The target is a flavin reductase from Pseudomonadota, an enzyme that supplies reduced flavins.

Target sequence: MTTTGSDLSFREAMSCLGAAVNVVTSAGSAGRLGFTATAVCSVSDQPPTLIVCMNRSSAQNEGVKSNGVLCVNTLSHEQQDLGAVFAGMTQARSEERFLGASWSTLATGAPVLHGSLASFDCEIERVIEVGTHSVFVCSVLDVATNRTGESLVYFRRRYCATQGFDGS

The starting design is a helical minibinder of 80 residues: SLYYRTVRKAEKTAKEIEAIAEELGDEEVNKLADDYREALNNLQDLGNIPESGPYEEVEKAAKKLEEVAKKFAKAVKRAQ

Co-folded model of the target and the binder:
């Protein structure tokens, strides 16, 4: 199997890495915001730090920067419809995106998703602009976890659920 | 990349549509200009999924933008 052009080859290769699907939320002076992201990575245990990469073309990018906080909500396998809503795959407008789920808060005021596998409530410590994306370096202030469920994964342009090997 | 070229073209079109809508002040034209901006916002959010993003969804979003632009052009003709 071959692809055409170098851009297509890079994206095809990246799609094979498999990545957890998250809804990243924010609240503050720019109001409630949210977007679906797979570019989330743990950086450090001490202090607890993660990064989130966000498209600079997104209309929400400046709002997240202004709010200065975000929550990473890692989706369970049953939450693919919510992932599609926050990815912009439906006709839902900004606040309408929140109507299909239940939300709370932890330390920052960023919306925390009920039923997520994990939520990481963060302050944005630094923003690094890299090509088409902003890299948010985030200090994790609080977390919530759910001990049940399988991860929603984006793999080869499909939403998939994790499944352990037989007997696990 | 093709995604970002598509987004930049749509951003330029959105500015043109909004300028025409502002000048005319017509209710239907203004609503369609808002519809175009909303569709563009959705396309832009697709880019928050990494370069492995859903190409089919990008195509659907681009078709939506074309559909709204055609309705806008017809509404401008009616308002003139």
């Amino acid at each position: 199997m071959t692809t055409t052009g170098s851009d297509l080859s890079f994206r095809e290769a990246m799609s094979c890495l498999g990545a957890a699907v998250n809804v990243v939320t924010s609240a503050g002076s720019a109001g409630r915001l949210g977007f679906t992201a797979t570019a989330v990575c743990s950086v450090s245990d001490q202090p607890p730090t993660l990064i989130v990469c966000m498209n600079r073309s997104s209309a929400q990018n400046e709002g997240v920067k202004s709010n200065g906080v975000l929550c990473v909500n890692t989706l369970s396998h049953e939450q693919q419809d919510l992932g599609a809503v926050f990815a912009g795959m439906t006709q839902a407008r900004s606040e309408e995106r929140f109507l299909g789920a239940s939300w709370s808060t932890l330390a920052t005021g960023a919306p925390v998703l009920h039923g997520s596998l994990a939520s990481f409530d963060c302050e944005i410590e630094r923003v690094i602009e890299v090509g088409t994306h902003s890299v948010f370096v985030c200090s994790v202030l609080d977390v919530a976890t759910n001990r049940t469920g399988e991860s929603l994964v984006y793999f080869r342009r499909r939403y998939c659920a994790t499944q352990g090997f037989d007997g696990s | 990349s093709l995604y970002y070229r598509t987004v930049r073209k749509a951003e330029k079109t959105a500015k043109e549509i909004e300028a025409i809508a502002e000048e005319l002040g017509d209710e239907e034209v203004n609503k369609l200009a808002d519809d175009y901006r909303e569709a563009l916002n959705n396309l832009q959010d697709l880019g928050n999924i990494p370069e492995s993003g859903p190409y089919e969804e990008v195509e659907k979003a681009a078709k939506k933008l074309e559909e709204v632009a055609k309705k806008f052009a017809k509404a401008v003709k009616r308002a003139q």

The site on the target combines strand residues such as Phe35, Asn55 and Tyr154, helix residues such as Gln60, Ala87 and Arg97, and loops that include Ser57 to Ala59 and Gly88 to Arg93. All structures and binding effects described here are computed, and none is measured. Each mutant is made from the best design so far, called the parent, and compared with it.

Problem: What does N48Y do in the binder's second helix?

Solution: It is predicted to impair binding. Asn48 rests against target Phe35 and hydrogen bonds to the backbone of target Asn55. The mutant cannot be placed reliably, but a bulky ring probably cannot reproduce that short polar contact.

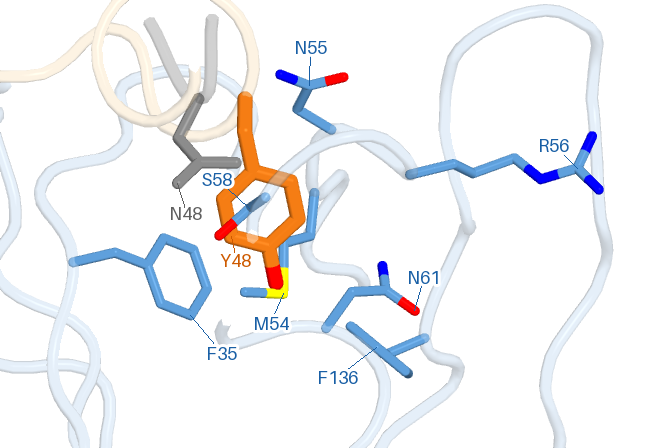
N48Y overlaid on the parent's pose, with the old side chain gray, the new one orange and target residues, including Phe35 and Asn55, blue. In every panel, a dashed line is a polar contact in that particular model; the text goes by what most predictions agree on, which may be fewer bonds.

Problem: How does L46F fare in the same helix?

Solution: It scores below the parent. Leu46 touches target Met89, and its backbone hydrogen bonds to that of target Ala87. Phenylalanine may be too large for this close approach, though there is no dependable pose to check.

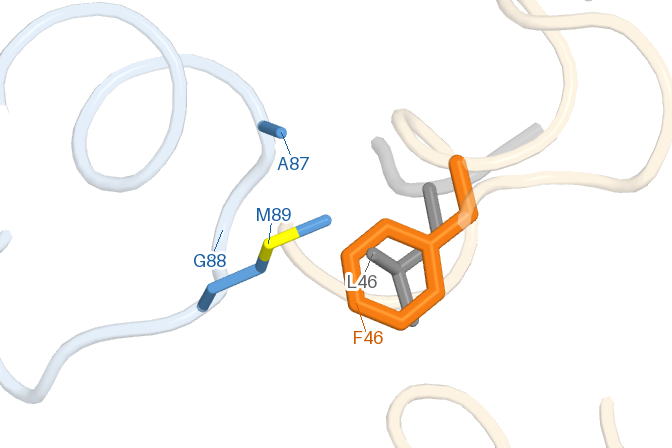
L46F beside target Ala87, Gly88 and Met89.

Problem: What about I49N, in the loop after that helix?

Solution: Predicted affinity falls. Ile49 lies against target Tyr154, and a polar amide is plausibly a poorer partner for the ring. The mutant's own placement is uncertain.

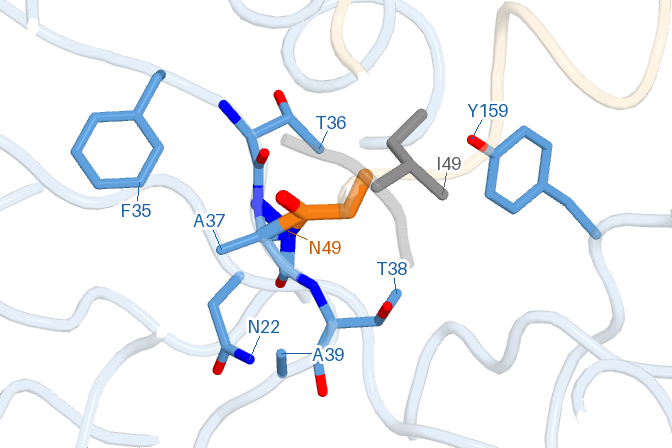
I49N near target Phe35, Thr36, Ala37 and Tyr159.

Problem: And I49L at the same position?

Solution: Predicted affinity rises sharply, and this mutant becomes the parent. Where isoleucine met target Tyr154, leucine meets target Ala87. Moving the branch one carbon outward may let an equally hydrophobic side chain fit better. Elsewhere, binder Glu38 gains hydrogen bonds to target Ser94, while approaching the like charge of target Glu95.

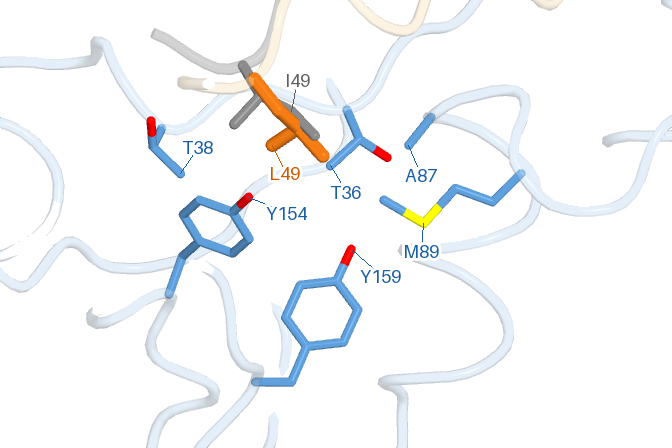
I49L with target Ala87, Met89 and Tyr154.

Problem: What happens when D34L and L46I enter the second helix together?

Solution: The mutant is expected to be a much weaker binder. Asp34 only grazes target Arg93, and Leu34 finds no lasting partner. Ile46 keeps the backbone bond to target Ala87 but lacks leucine's contact with target Met89. Binder Glu38 also loses its bonds to target Ser94. Either substitution could be responsible.

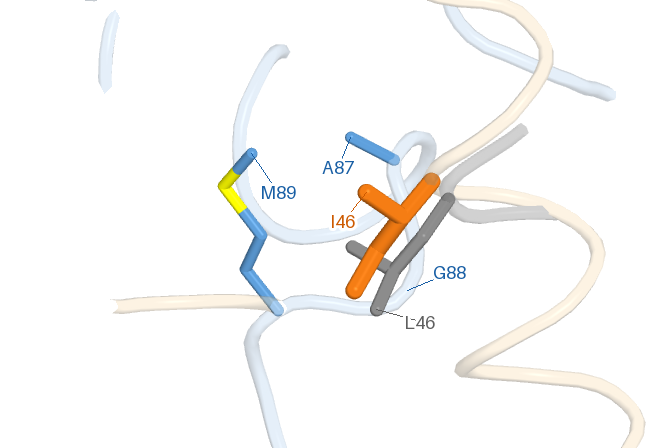
L46I next to target Ala87, Gly88 and Met89.

Problem: What does shortening a second-helix side chain with N42S do?

Solution: It is computed to be strongly unfavorable. Asn42 sits against target Gly88 and Gln91, hydrogen bonding to the target's Ala92 backbone and Arg97. Serine is probably too short to span those partners, although the mutant yields no trustworthy pose.

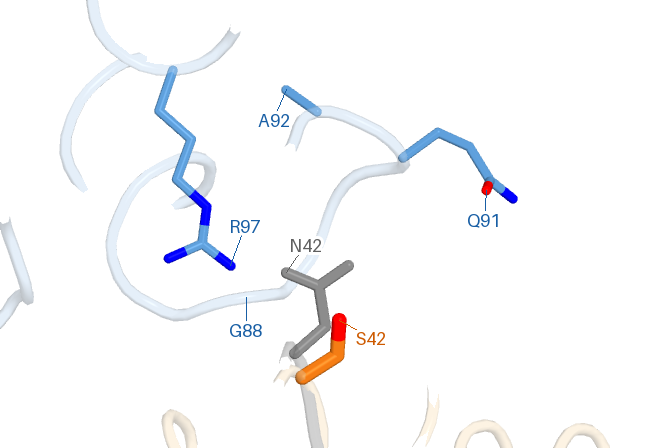
N42S among target Gly88, Gln91, Ala92 and Arg97.

Problem: Does S1W, at the binder's N-terminus, change anything?

Solution: Predicted binding is about the same, so the parent stays. Serine brushes target Asp7 and Arg11, whereas tryptophan lies against Arg11. A contact at a potentially mobile chain end may be worth little.

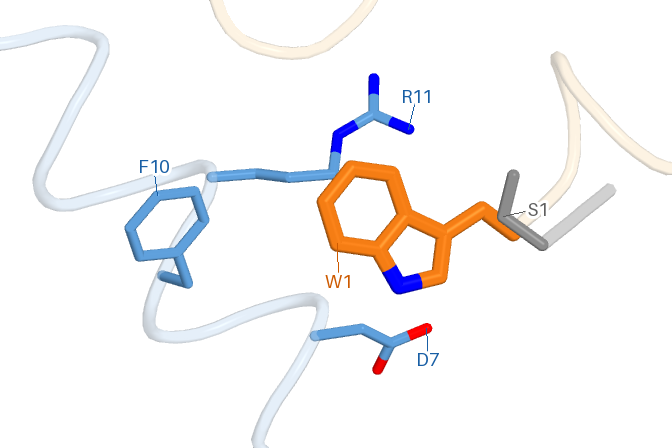
S1W near target Asp7, Phe10 and Arg11.

Problem: How does N42Q, which lengthens the side chain by one carbon, compare?

Solution: It scores far below the parent. Gln42 hydrogen bonds to the backbone of target Thr90 but gives up asparagine's contacts with target Gly88, Gln91, Ala92 and Arg97. Binder Glu38 loses its bonds to target Ser94 too. Together with the serine mutant, this suggests that the site needs an amide at just the right reach.

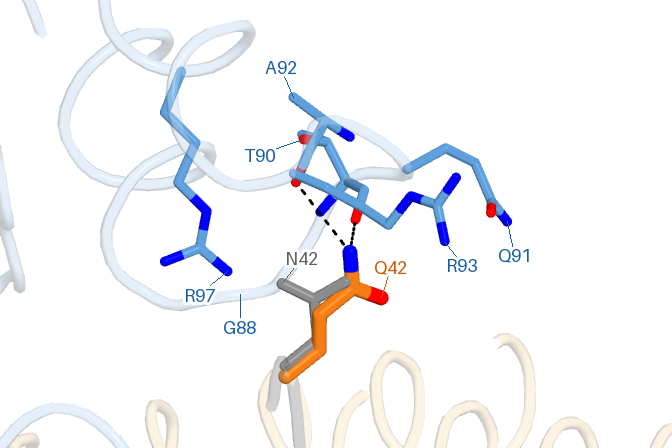
N42Q with target Gly88, Thr90, Ala92 and Arg97.

Problem: What does N41F do, one position earlier?

Solution: It is predicted to improve binding and is carried forward. Asn41 scarcely reaches target Ala59, Ser94 and Arg97, while phenylalanine settles against all three and target Gln60. The ring probably fills spare space, covering the carbon portions of these mostly polar residues. Binder Asn42 also gains a hydrogen bond to the backbone of target Thr90.

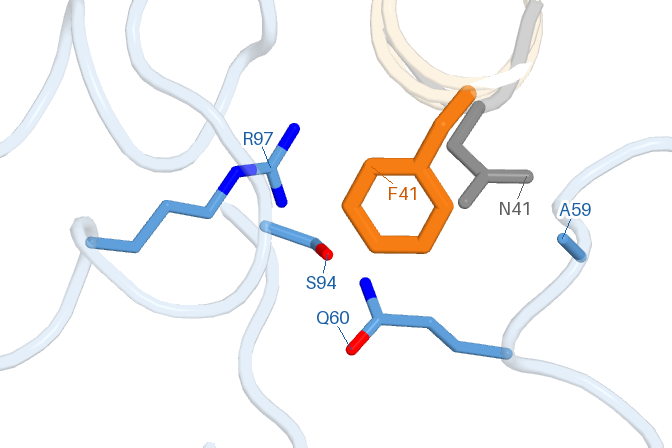
N41F among target Ala59, Gln60, Ser94 and Arg97.

Problem: How do E38Y and Q44H, both in the second helix, fare together?

Solution: Predicted affinity falls steeply. Tyr38 still touches target Arg93 but lacks glutamate's hydrogen bonds to target Ser94. His44 retains contact with target Ser57 and Ser58 and adds hydrogen bonds to target Asn55 and Ser57. Meanwhile, binder Phe41, Asn42 and Leu49 lose contacts with target Ser94, Ala92 and Tyr154, respectively. The local gains may come at the expense of the wider fit.

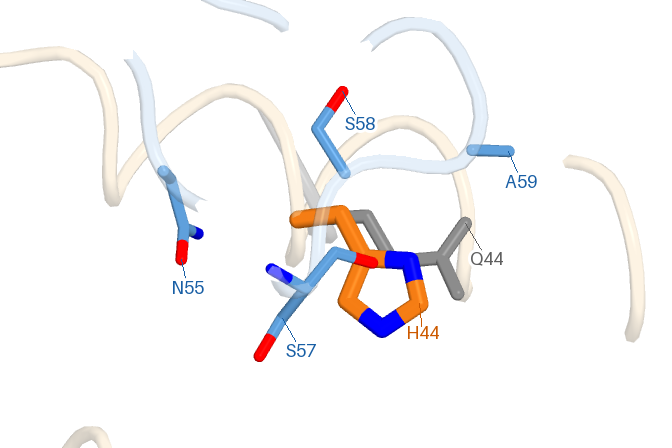
Q44H beside target Asn55, Ser57, Ser58 and Ala59.

Problem: What comes of removing a third-helix charge with E57N?

Solution: The mutant scores level with the parent and is not kept. Glu57 leans on target Met89, which the shorter asparagine only skims. Other changes may cancel out: binder Leu49 picks up target Ala37, for example, while binder Pro50 loses target Tyr154.

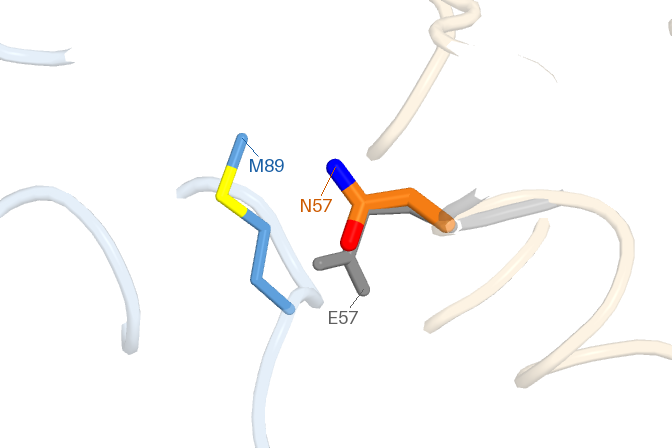
E57N next to target Met89.

Problem: What if E38D is paired with the loop substitution E51Y?

Solution: The pair is predicted to impair binding severely. In the parent, Glu38 contacts target Arg93 and Ser94, and Glu51 lies against target Arg11. Shortening one acid and removing the other could disturb both patches, but without a reliable pose the cause stays open.

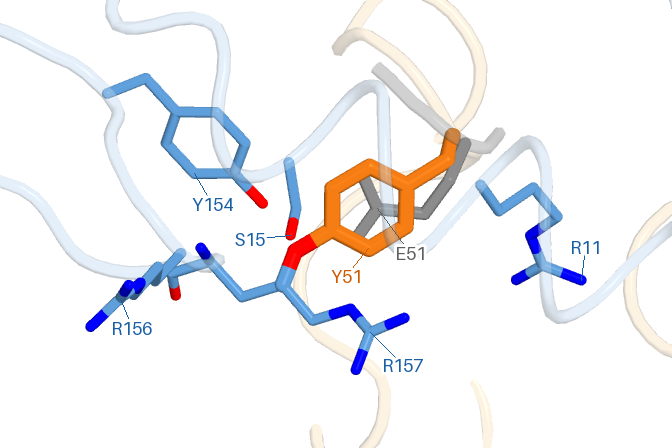
E51Y near target Arg11, Ser15, Tyr154 and Arg157.

Problem: What do F41Y and G47D do to the second helix's interface?

Solution: They are computed to be highly unfavorable, and the complex cannot be modelled with confidence. Tyrosine adds a hydroxyl to a ring already surrounded by target Ala59, Gln60, Ser94 and Arg97. Aspartate adds bulk and charge where Gly47 passes target Asn55 and His133. Either might crowd the interface.

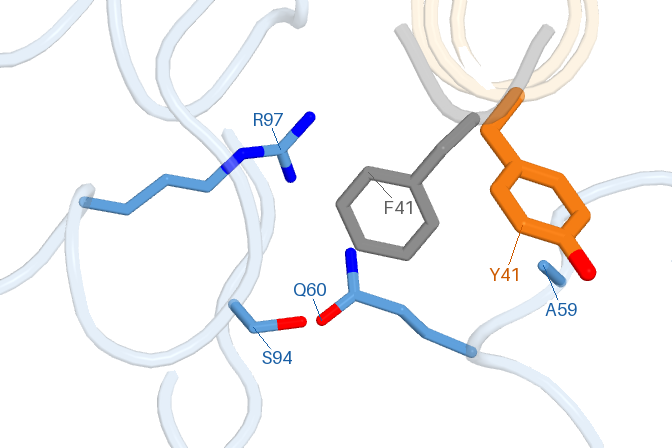
F41Y with target Ala59, Gln60, Ser94 and Arg97.

Problem: How about E38H with F41Q?

Solution: This mutant is expected to bind far more weakly. His38 stays against target Arg93 without bonding to target Ser94. Gln41 makes only glancing contact with target Gln60 and Ser94, where the ring sat snugly. Binder Gln44 gains hydrogen bonds, but Asn42 loses its bond to target Ala92 and Leu49 leaves target Tyr154. Lost aromatic packing is a plausible cause, though it is not isolated here.

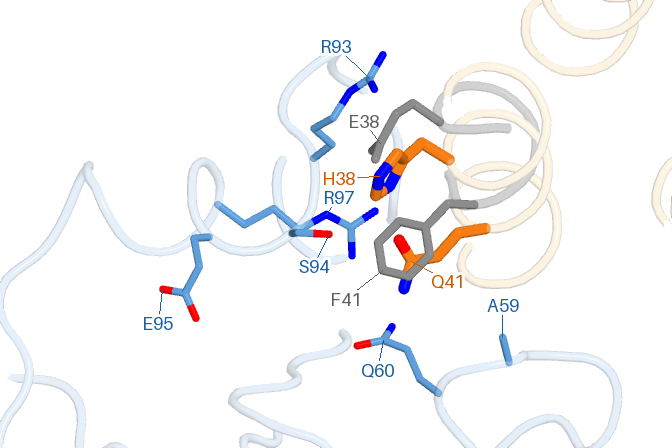
E38H and F41Q near target Gln60, Arg93, Ser94 and Arg97.

Problem: What follows from E38V together with Y55P, in the third helix?

Solution: The mutant scores above the parent and replaces it. Val38 keeps contact with target Arg93, giving up the bonds to target Ser94 but also the nearby like charge of target Glu95. Tyr55 has no steady partner, while Pro55 lightly touches target Arg157. Binder Tyr4 gains a hydrogen bond to target Thr132, though other contacts go, including binder Asp35's salt bridge to target Arg93. Reduced repulsion may help, as may proline's suitability for the start of a helix, but neither substitution can be credited alone.

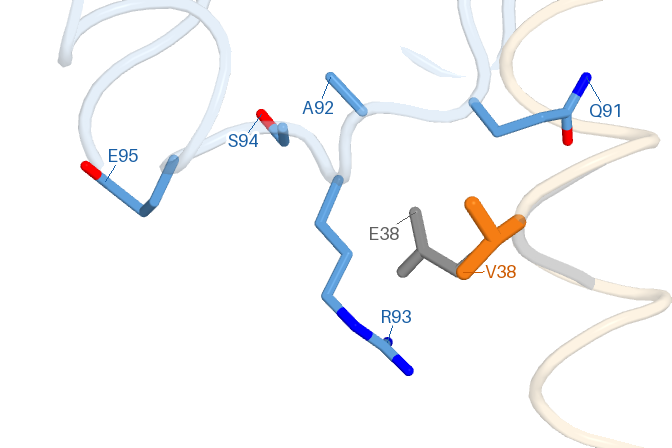
E38V beside target Arg93, Ser94 and Glu95.

Problem: How does the hydrophobic substitution N48I perform?

Solution: Predicted affinity drops a long way. Isoleucine might suit target Phe35, but its side chain cannot make asparagine's hydrogen bond to the backbone of target Asn55. Its pose is unresolved, yet this result and the tyrosine mutant both suggest that the amide matters.

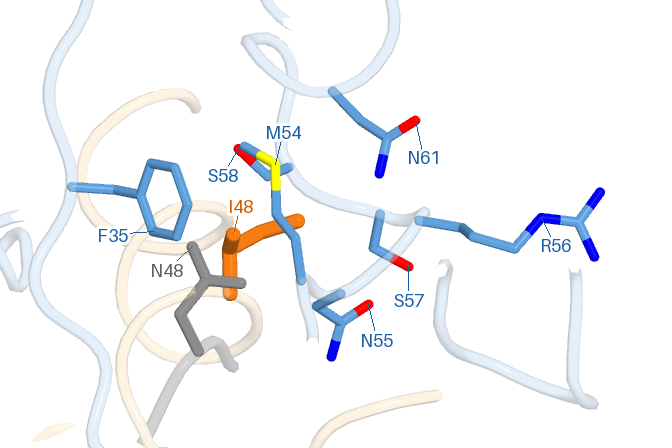
N48I overlaid on the parent's pose, near target Phe35, Met54 and Asn55.

Problem: What is the effect of D34Q with F41Y?

Solution: The mutant scores far below the parent and has no convincing pose. Asp34 now forms a salt bridge with target Arg93, which neutral glutamine cannot retain. Phe41 rests on target Gln60, Ser94 and Arg97, where an extra hydroxyl may fit poorly. Both mutants containing Tyr41 fare badly, but each carries a second substitution.

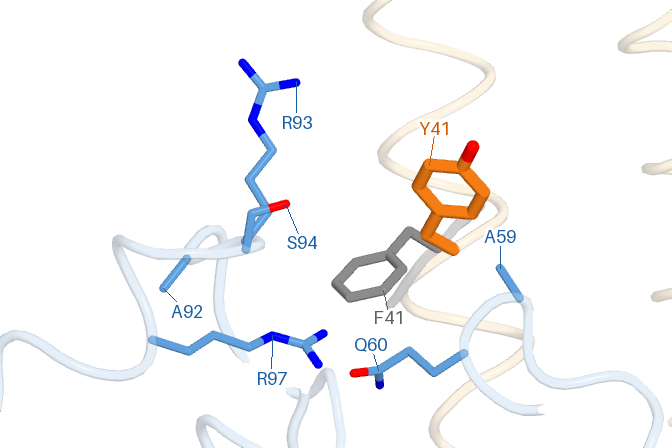
F41Y among target Gln60, Arg93, Ser94 and Arg97.

The best design overall carries E38V, N41F, I49L and Y55P. It is predicted to bind far better than the start, with a confidently modelled interface.

Final sequence: SLYYRTVRKAEKTAKEIEAIAEELGDEEVNKLADDYRVALFNLQDLGNLPESGPPEEVEKAAKKLEEVAKKFAKAVKRAQ

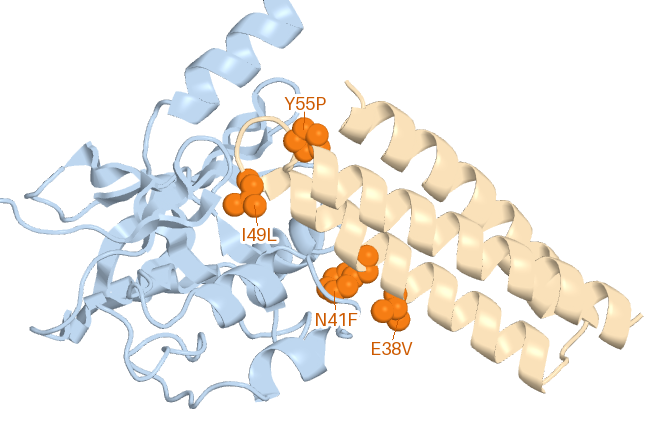
The final complex, with the target pale blue, the binder pale orange and side chains that differ from the start as orange spheres.

The predictions favor an interface carried by the binder's second helix and the following loop. Its polar core is Asn42, bonding to the target's Thr90 and Ala92 backbone and to Arg97, and Asn48, bonding to the backbone of target Asn55. Binder Asp45, never varied, adds a salt bridge to target Arg97.

Around that core, they favor hydrophobic side chains of particular shapes: phenylalanine at 41 against target Gln60, Ser94 and Arg97, leucine at 46 beside target Ala87, and leucine at 49 against target Ala87 and Tyr154. Binder Val38 and Pro55 are favored as a pair, while the substitutions at 1 and 57 make little difference. The predictions argue against replacing either core asparagine, putting a ring at 46 or making 49 polar. Less certainly, since the evidence comes from paired substitutions, they also discourage tyrosine or glutamine at 41, aspartate at 47 and removing the acid at 34 or 51.